# Editing an antibody against a Xenopus laevis GIY-YIG domain-containing protein

The target, a GIY-YIG domain-containing protein from Xenopus laevis: MTLPNNQVPDINRPSRASQTQRKSSIIKGDSITHPLKGYKIPIKAYYTCNTDFVIYALKCPCGKMYIGQTSRQIKIRIREHKYSISNYDPENKKTHTPVGKHFYLHKHNSATLRWLVLEKVQLPQRGGDRKRLLLQTEARWIDRMNTVEPRGMNEAMSYKCFL

The starting Fv, with heavy chain (HC) and light chain (LC) each numbered sequentially: VH: QVQLVESGGGLVKPGGSLRLSCAASGFTFSNLYMSWVRQAPGKGLEWVGRIEPKADGGTTDYAAPVKGRFTFSRDDSKNTLYLQMSSLKTEDTALYYCTTEGPPNYGGGFYFYYWGQGTLVTVSS VL: DIQMTQSPSSLSASVGDRVTITCRASQSIDGILNWYQQKPGKAPKFLIYAANSLGGGVPSRFRGSGSGTDFTLTISSLQPEDFATYYCQQDYDDLFTFGQGTKVEIK

Structure prediction before any mutation:
């Protein structure tokens, strides 16, 4: 594991046990590198495993990226991804997810999953549809980062209807 | 055939301790996400806590009423989940089930698919 | 914390009746709602996940519906083996909160 260079101290940490597990799998730094084009994209705020209404990125050891969204705390969604990797069964389609399939086919295990929060979607001041904004923001990141299969791990679904 | 069998329940005085066990068979135990759920006599179901596989971090999470008093552990070589209870209170009296979590749907959360028969804990002076 | 409220607390019904049980969450839980059946002296049995998806081996007379805060379990033609207590349960926040239960009794 490389030493963290741009890590900002977290004075509002969650419980020590939970934070320790999340930090060992978190991609550290104040920016993320575009997986194909190599330029750096700044991450504008410090986020924790307890942050909700987020757009997040997953990375596998082979460098492919998945972009997702959640209205729940990110740690909950990460647990679901880890479950999907650890319990992938090619003979049982109920266990199939895009990330789980990629990790299975490339013989990656859940311990090699790395992740970060890209953006927290703010509540519109006038009480607009935060879920719709979340989906639109996810679609913009998927497009920006070129994460649709085969270049990444995202499925080519109806995400374009949010652009 | 899959099976979960709880044991270790009994009568204990307030302030006491007790260790419950849940023996699993018919599973790849090391991959199981496990929970305890309890049910006070004549009452509804209450989640107690969860333990994750060691490969996924081995994280434990507890419901507020038991946090700091209950500790989960697992022994993958014996296919066994443990619940160590301490500082027991009369409101901890319940039938304690161990259960497994089923695969989440895409963002659809977890559910409890396999259940044991339960083991009764009675906390009374 | 997310609270789950079931209605009614109990009901009496005859074999063949349509039975409807509701479950309300104190906040939106999207569709992350499960249903369980428990007969006296037995462990709970899983029925429905993700609000409307039947578990394996669950009879098609069981139907779940709803999203957001309001959810419904319907039994289209009650059978003798369906007299039990039914629980909803949310997993939106990983705290697995159950409703208080609805007892379905023979009329």
């Amino acid at each position: 594991m490389t030493l963290p260079n741009n890590q900002v101290p977290d004075i509002n940490r969650p419980s020590r046990a939970s934070q320790t597990q999340r930090k060992s799998s978190i991609i550290k730094g104040d920016s993320i590198t575009h997986p194909l084009k190599g330029y750096k994209i700044p991450i504008k705020a410090y986020y924790t495993c307890n942050t909700d209404f987020v757009i997040y990125a997953l990375k596998c050891p082979c460098g492919k990226m998945y972009i997702g969204q959640t209205s729940r705390q990110i740690k909950i969604r990460i647990r679901e991804h880890k479950y999907s990797i650890s319990n992938y069964d090619p003979e049982n389609k109920k266990t199939h997810t895009p990330v789980g399939k990629h990790f299975y086919l490339h013989k990656h295990n859940s311990a090699t999953l790395r992740w970060l929060v890209l953006e927290k979607v703010q509540l519109p001041q006038r009480g607009g549809d935060r879920k719709r904004l979340l989906l639109q923001t996810e679609a913009r990141w998927i497009d920006r980062m070129n994460t649709v299969e085969p270049r990444g791990m995202n499925e080519a679904m109806s995400y374009k209807c949010f652009l | 055939q899959v099976q979960l069998v709880e044991s270790g329940g009994g009568l204990v005085k307030p302030g006491g301790s007790l260790r419950l066990s849940c023996a699993a068979s018919g599973f790849t135990f090391s991959n199981l996400y496990m929970s305890w759920v309890r049910q006070a006599p004549g009452k509804g179901l209450e989640w107690v806590g969860r333990i994750e596989p060691k490969a996924d971090g081995g994280t434990t999470d507890y419901a507020a009423p038991v946090k700091g008093r209950f500790t989960f552990s697992r022994d993958d070589s014996k296919n066994t989940l443990y619940l160590q209870m301490s500082s027991l209170k009369t409101e901890d009296t319940a039938l304690y089930y161990c259960t497994t979590e089923g695969p989440p749907n895409y963002g659809g959360g977890f559910y409890f698919y396999y259940w044991g028969q339960g083991t009764l804990v009675t906390v009374s002076s | 914390d997310i609270q789950m409220t079931q209605s009614p607390s109990s009901l009496s019904a005859s074999v063949g009746d349509r039975v409807t049980i509701t479950c309300r969450a104190s906040q939106s839980i999207d569709g992350i709602l499960n249903w369980y059946q428990q007969k006296p002296g037995k462990a709970p049995k899983f029925l429905i996940y993700a609000a409307n998806s039947l578990g394996g081996g669950v009879p098609s007379r069981f139907r779940g519906s709803g999203s957001g805060t309001d959810f419904t379990l319907t039994i289209s033609s009650l059978q003798p083996e369906d007299f039990a207590t039914y629980y909803c349960q949310q997993d939106y926040d990983d705290l697995f909160t159950f409703g208080q239960g609805t007892k379905v009794e023979i009329k």

Every structure and binding effect here is computed, and none has been measured.

## Mutant 1

Q: Characterise the predicted binding outcome of LC Y92E with LC D94M.

A: Greatly impaired binding is predicted, relative to the starting design. In CDR-L3, LC Y92 hydrogen-bonds to target S71 and rests against R72, while LC D94 touches target I76 and forms a salt bridge with R79. The mutant has no reliable pose. Losing the ring, the charge pair or both may be responsible. The starting design remains the current lead.

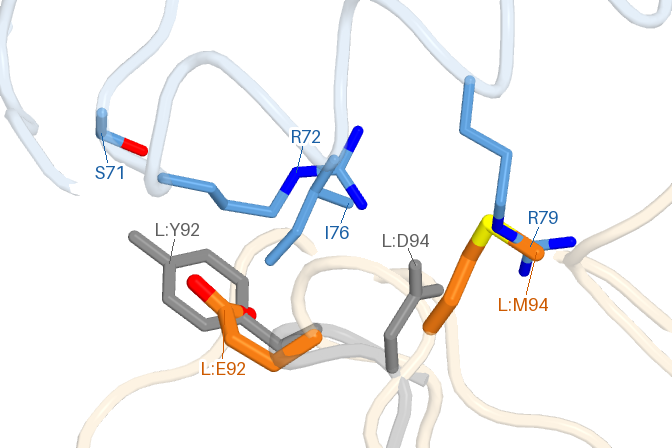
LC Y92E and D94M overlaid on the earlier pose near target S71, R72, I76 and R79, with old side chains gray, new ones orange and target residues blue. Each close-up shows one of several predicted models, with close polar atoms joined by dashes; only those that persist from model to model count as bonds in the text.

## Mutant 2

Q: What would you expect from HC T59K, G107K and F110N together?

A: Expect much weaker binding, with no dependable pose. HC T59 and G107 only graze the target, but HC F110, in CDR-H3, lies against helix residues R79, E80 and Y83 of the target. Trading that broad ring for a small amide is a plausible cause, though the lysines could contribute. All three edits are dropped.

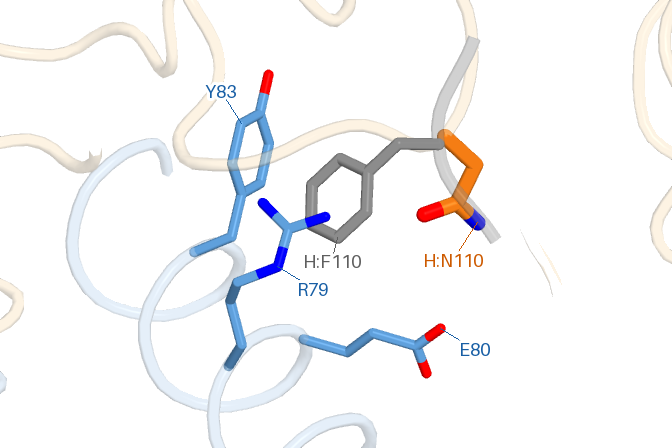
HC F110N overlaid on the earlier pose, with target R79, E80 and Y83.

## Mutant 3

Q: Is the mutant with HC P103F, HC Y106F and LC D94N predicted to bind more strongly than the current lead?

A: Yes, stronger, in a shifted pose. HC F103 keeps the proline's contact with target Y83 and adds E80. HC Y106 lay on target T97 and P98, whereas F106 meets R77, E80, H81 and T97. LC N94 still touches target I76, and a hydrogen bond replaces the salt bridge to R79.

HC A55 gains a backbone hydrogen bond with target A111, while HC P104 loses its packing and HC G109 its bond to target E80. Wider aromatic coverage of the helix may outweigh those losses, but no edit is isolated. All three enter the current lead.

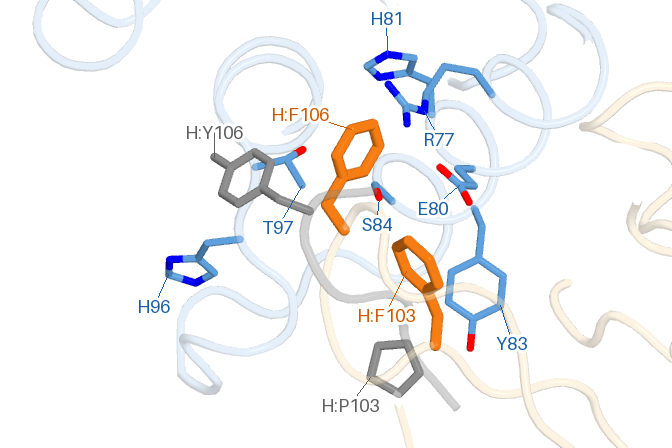
HC Y106F and P103F with target R77, E80, H81, Y83, S84, H96 and T97.

## Mutant 4

Q: Characterise the predicted effect of HC G109D.

A: Modelled binding is severely impaired, and no clear pose emerges. HC G109, in CDR-H3, just brushes target E80. An aspartate there may repel that acid or restrict a loop shape that needs glycine. The glycine stays.

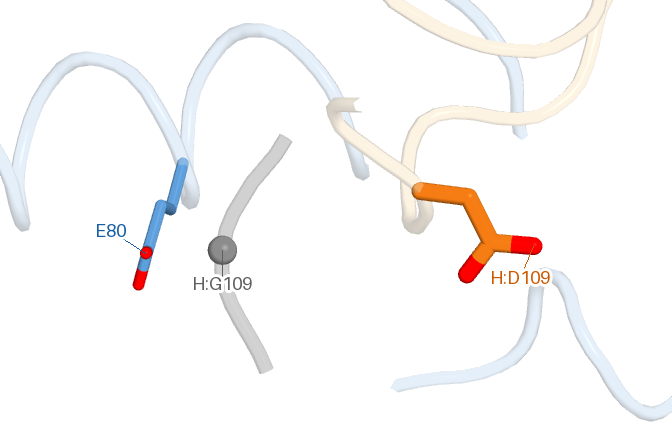
HC G109D overlaid on the earlier pose, with target E80.

## Mutant 5

Q: What would you expect if HC Y33V were applied?

A: Expect far weaker binding. HC Y33, in CDR-H1, packs against target R79 and Y83, and the valine mutant finds no convincing pose. A short, branched side chain probably cannot span both residues as the ring does. The tyrosine is kept.

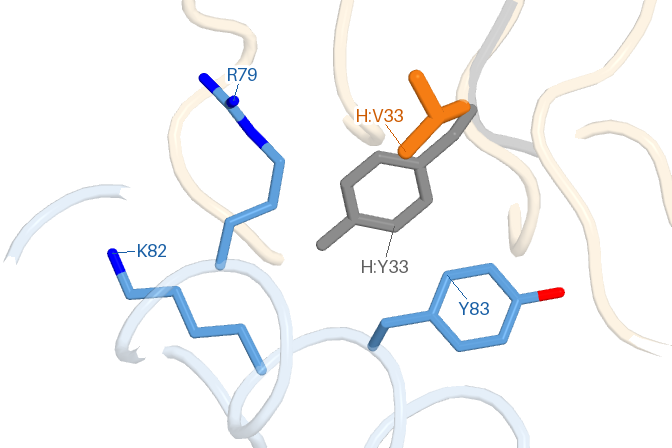
HC Y33V overlaid on the earlier pose, with target R79, K82 and Y83.

## Mutant 6

Q: Is the HC E52D mutant a stronger predicted binder than the current lead?

A: Yes, much stronger. This CDR-H2 acid forms a salt bridge with target R79 before and after losing one methylene. HC Y33 gains a hydrogen bond to the backbone of target Y83, while the bonds from the HC D56 backbone to target K82 and from LC N94 to target R79 disappear. The shorter acid may seat the loops better, although the contacts alone hardly explain so large a gain. This mutant becomes the current lead.

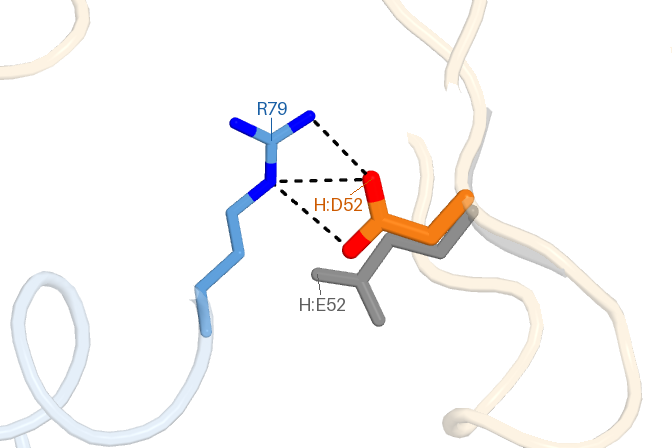
HC E52D with target R79.

## Mutant 7

Q: Characterise the predicted outcome of HC E101I with LC N94W.

A: Binding is predicted to fall sharply, and the pose moves. HC position 101, in CDR-H3, trades its salt bridge with target R79 for a backbone hydrogen bond to Y83. LC position 94 leaves target I76 to lie on R79.

Framework residue HC D61 picks up a salt bridge to that arginine, but HC Y33 loses its packing on it and its bond to target Y83, and HC F103 leaves target E80. The bulky tryptophan may displace better contacts, though either edit could be responsible. Neither is kept.

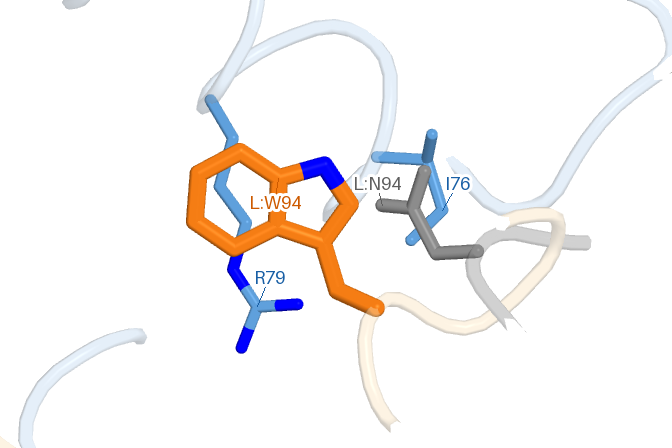
LC N94W with target I76 and R79.

## Mutant 8

Q: What would you expect from HC E101Y alone?

A: Expect much weaker binding, without a trustworthy pose. The edit replaces an acid paired with target R79 by a large neutral ring. In this sequence, nothing seems to compensate for the lost charge or accommodate the bulk. The current lead stands.

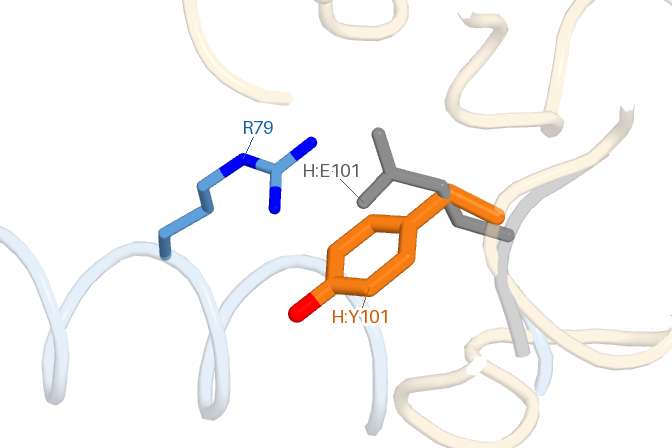
HC E101Y overlaid on the earlier pose, with target R79.

## Mutant 9

Q: Is HC T59L predicted to bind more strongly than the current lead?

A: No, about equally. HC T59, in CDR-H2, has no consistent target contact, and leucine only skims target T20, Q21 and R22. That polar stretch probably offers it little to bury against. The edit is not adopted.

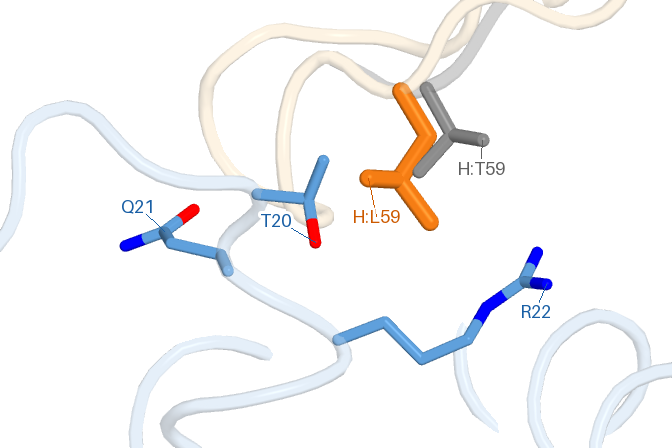
HC T59L with target T20, Q21 and R22.

## Mutant 10

Q: Characterise the predicted effect of HC Y33T with HC F106Y.

A: Modelled binding is greatly impaired, with no settled pose. Threonine removes the HC Y33 ring that packs on target R79 and Y83 and bonds to the latter's backbone. HC F106Y restores a hydroxyl to the ring lying on target R77, E80, H81 and T97. The starting design tolerated that tyrosine, so HC Y33T is the likelier cause. Both are discarded.

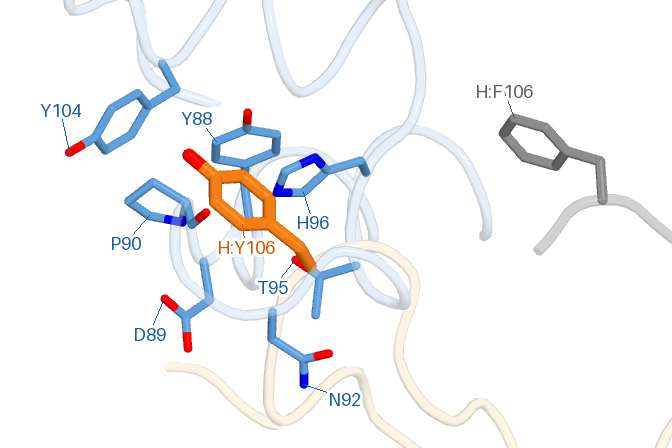
HC F106Y overlaid on the earlier pose, with target Y88, D89, P90, N92, T95, H96 and Y104.

## Mutant 11

Q: What would you expect if HC Y33T were paired with LC D93E?

A: Expect far weaker binding, again without a credible pose. LC D93 scarcely reaches target I76, and glutamate preserves its charge. Suspicion therefore falls on HC T33, which has a hydroxyl but lacks tyrosine's reach toward target R79 and Y83. Neither edit carries forward.

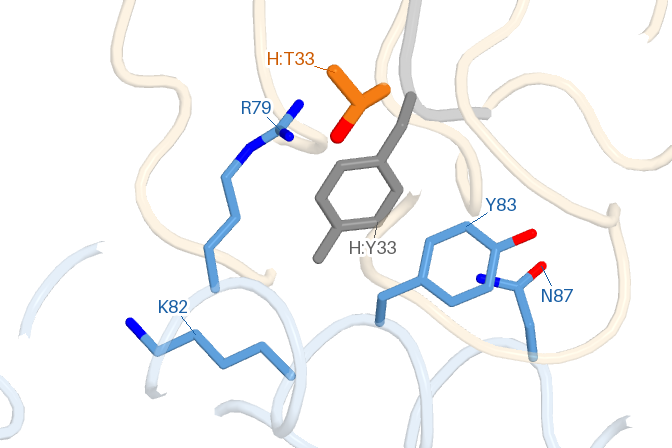
HC Y33T overlaid on the earlier pose, with target R79, K82, Y83 and N87.

## Mutant 12

Q: Is the mutant with HC Y33N, HC D56K and LC N94Y a stronger predicted binder?

A: No, much weaker, and its placement is uncertain. HC Y33 again loses its ring. HC D56 packs on target K82 and hydrogen-bonds to S86 and S110, so lysine would put like charges together. LC N94Y adds bulk beside target I76. Any of these could hurt, and the current lead is unchanged.

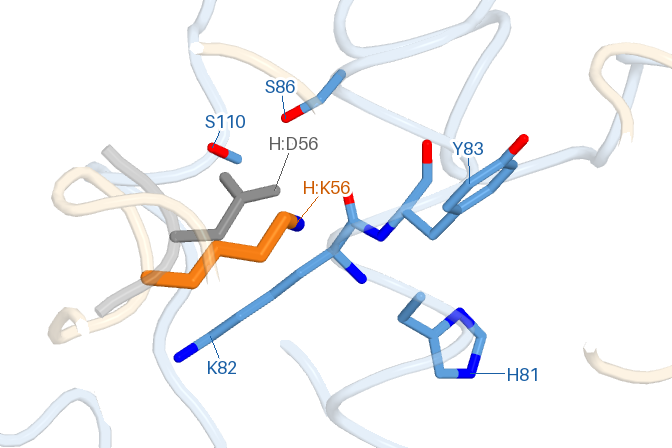
HC D56K overlaid on the earlier pose, with target H81, K82, Y83, S86 and S110.

## Mutant 13

Q: Characterise the predicted outcome of HC R50L, HC K54Y and LC D91G.

A: Predicted binding is essentially unchanged, though the pose shifts. HC L50 keeps the packing on target R79 without arginine's like charge. HC K54 had no lasting contact, while Y54 lies along target Q19, T20 and Q21, with a backbone hydrogen bond to Q19. LC position 91 goes from grazing target R72 to bonding with it through the backbone.

HC T28 and S30 also gain bonds to target R13 and S15, respectively. The contacts do not explain why all this brings no advantage. The edits are left behind.

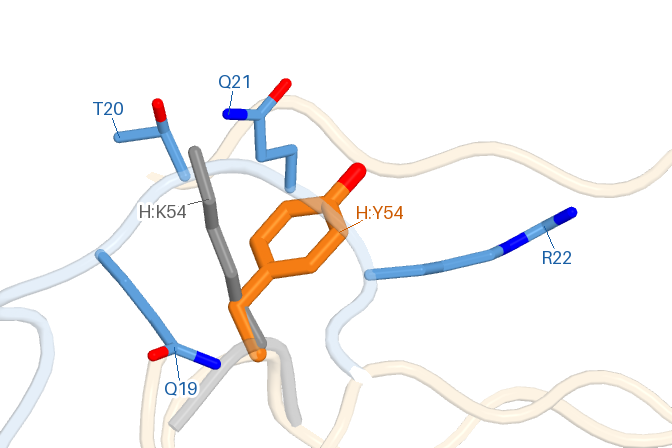
HC K54Y with target Q19, T20, Q21 and R22, the old binder overlaid on the new pose.

## Mutant 14

Q: What would you expect from HC L32K together with HC E101Y?

A: Expect stronger binding. HC L32, in CDR-H1, had no regular target contact, and lysine only brushes target N87. Its neighbour HC N31, however, now packs on target S86 and makes a backbone hydrogen bond to N87. HC Y101 gives up the salt bridge to target R79 for a backbone bond to Y83, and HC D61 pairs with the arginine instead. HC Y33 loses its hydrogen bond.

HC E101Y alone fared badly on the same lead, so HC L32K makes the difference here, perhaps by repositioning CDR-H1. The lysine is untested on its own. Both edits join the current lead.

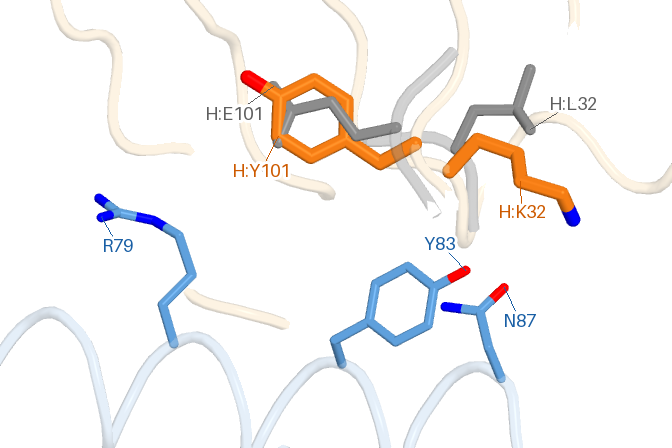
HC E101Y and L32K with target R79, Y83 and N87.

## Mutant 15

Q: Is HC Y33F predicted to bind more strongly than the current lead?

A: No, weaker. Phenylalanine preserves the packing on target R79 and Y83, and HC A55 gains a backbone bond with target A111, but HC D52 stops packing on target R79. The hydroxyl may help organise this site, though it makes no hydrogen bond to the target in the current lead. Tyrosine stays.

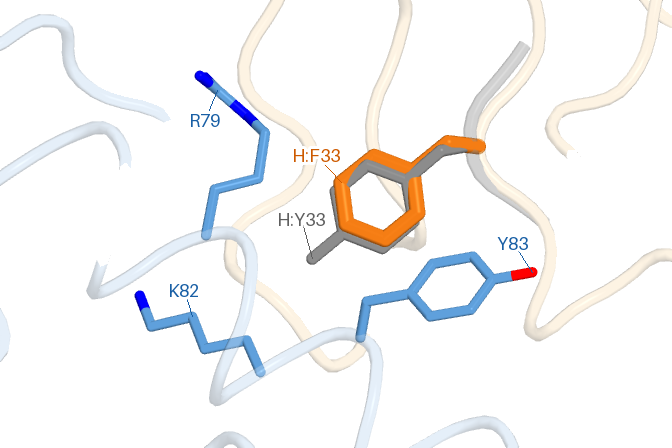
HC Y33F with target R79, K82 and Y83.

## Mutant 16

Q: Characterise the predicted effect of HC N31Y, LC I32S and LC Y92L.

A: Binding is predicted to be greatly impaired, with no reliable pose. HC N31 packs and hydrogen-bonds at target S86 and N87, where tyrosine may be too large. LC I32 and Y92 both press on target loop residue R72, and LC Y92 also bonds to it through the backbone. Smaller side chains probably weaken that grip, but the effects cannot be separated. None is kept.

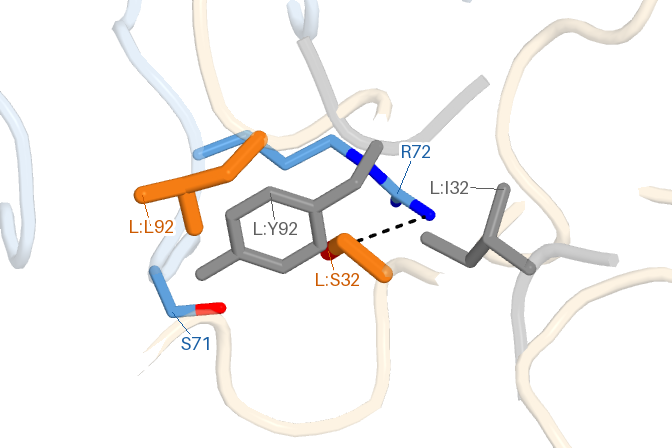
LC Y92L and I32S with target S71 and R72.

## What the predictions favor

The best design is mutant 14, predicted to bind far better than the start, with a confidently modelled interface. It carries HC L32K, E52D, E101Y, P103F and Y106F, plus LC D94N.

Its sequence: VH: QVQLVESGGGLVKPGGSLRLSCAASGFTFSNKYMSWVRQAPGKGLEWVGRIDPKADGGTTDYAAPVKGRFTFSRDDSKNTLYLQMSSLKTEDTALYYCTTYGFPNFGGGFYFYYWGQGTLVTVSS VL: DIQMTQSPSSLSASVGDRVTITCRASQSIDGILNWYQQKPGKAPKFLIYAANSLGGGVPSRFRGSGSGTDFTLTISSLQPEDFATYYCQQDYDNLFTFGQGTKVEIK

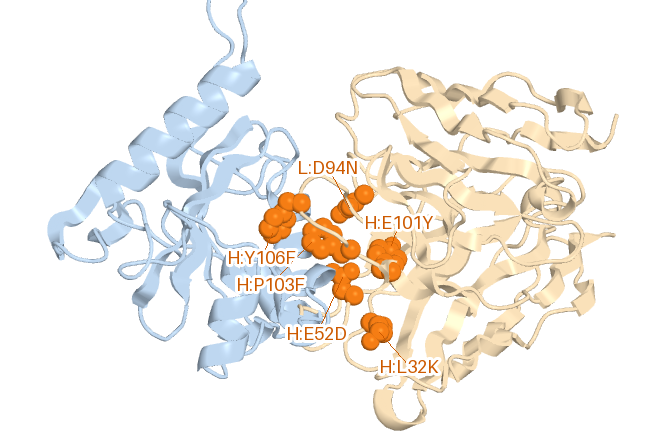
The final complex, with the target pale blue, the binder pale orange and side chains that differ from the start as orange spheres.

The predictions favor aromatic cover for the target helix around R79, E80 and Y83: tyrosine at HC 33 and phenylalanines at HC 103, 106 and 110. They also favor acids beside target R79, particularly the short aspartate at HC 52, supported by HC D61 and a neutral hydrogen bond from LC N94. Tyrosine at HC 101 is favored only alongside HC K32.

Around that core, small polar side chains suit the site, with HC N31 at target S86 and N87, and HC D56 at target K82, S86 and S110. LC I32 and Y92 supply bulk against target R72, and LC D30 pairs with target K131.

The models argue against replacing HC Y33 or putting an acid at HC 109. Less certainly, because those edits came in groups, they discourage shrinking HC F110 or LC Y92, reversing the charge of HC D56, and placing large residues at LC 94. Extra contacts with the target's N-terminal stretch bring no predicted gain.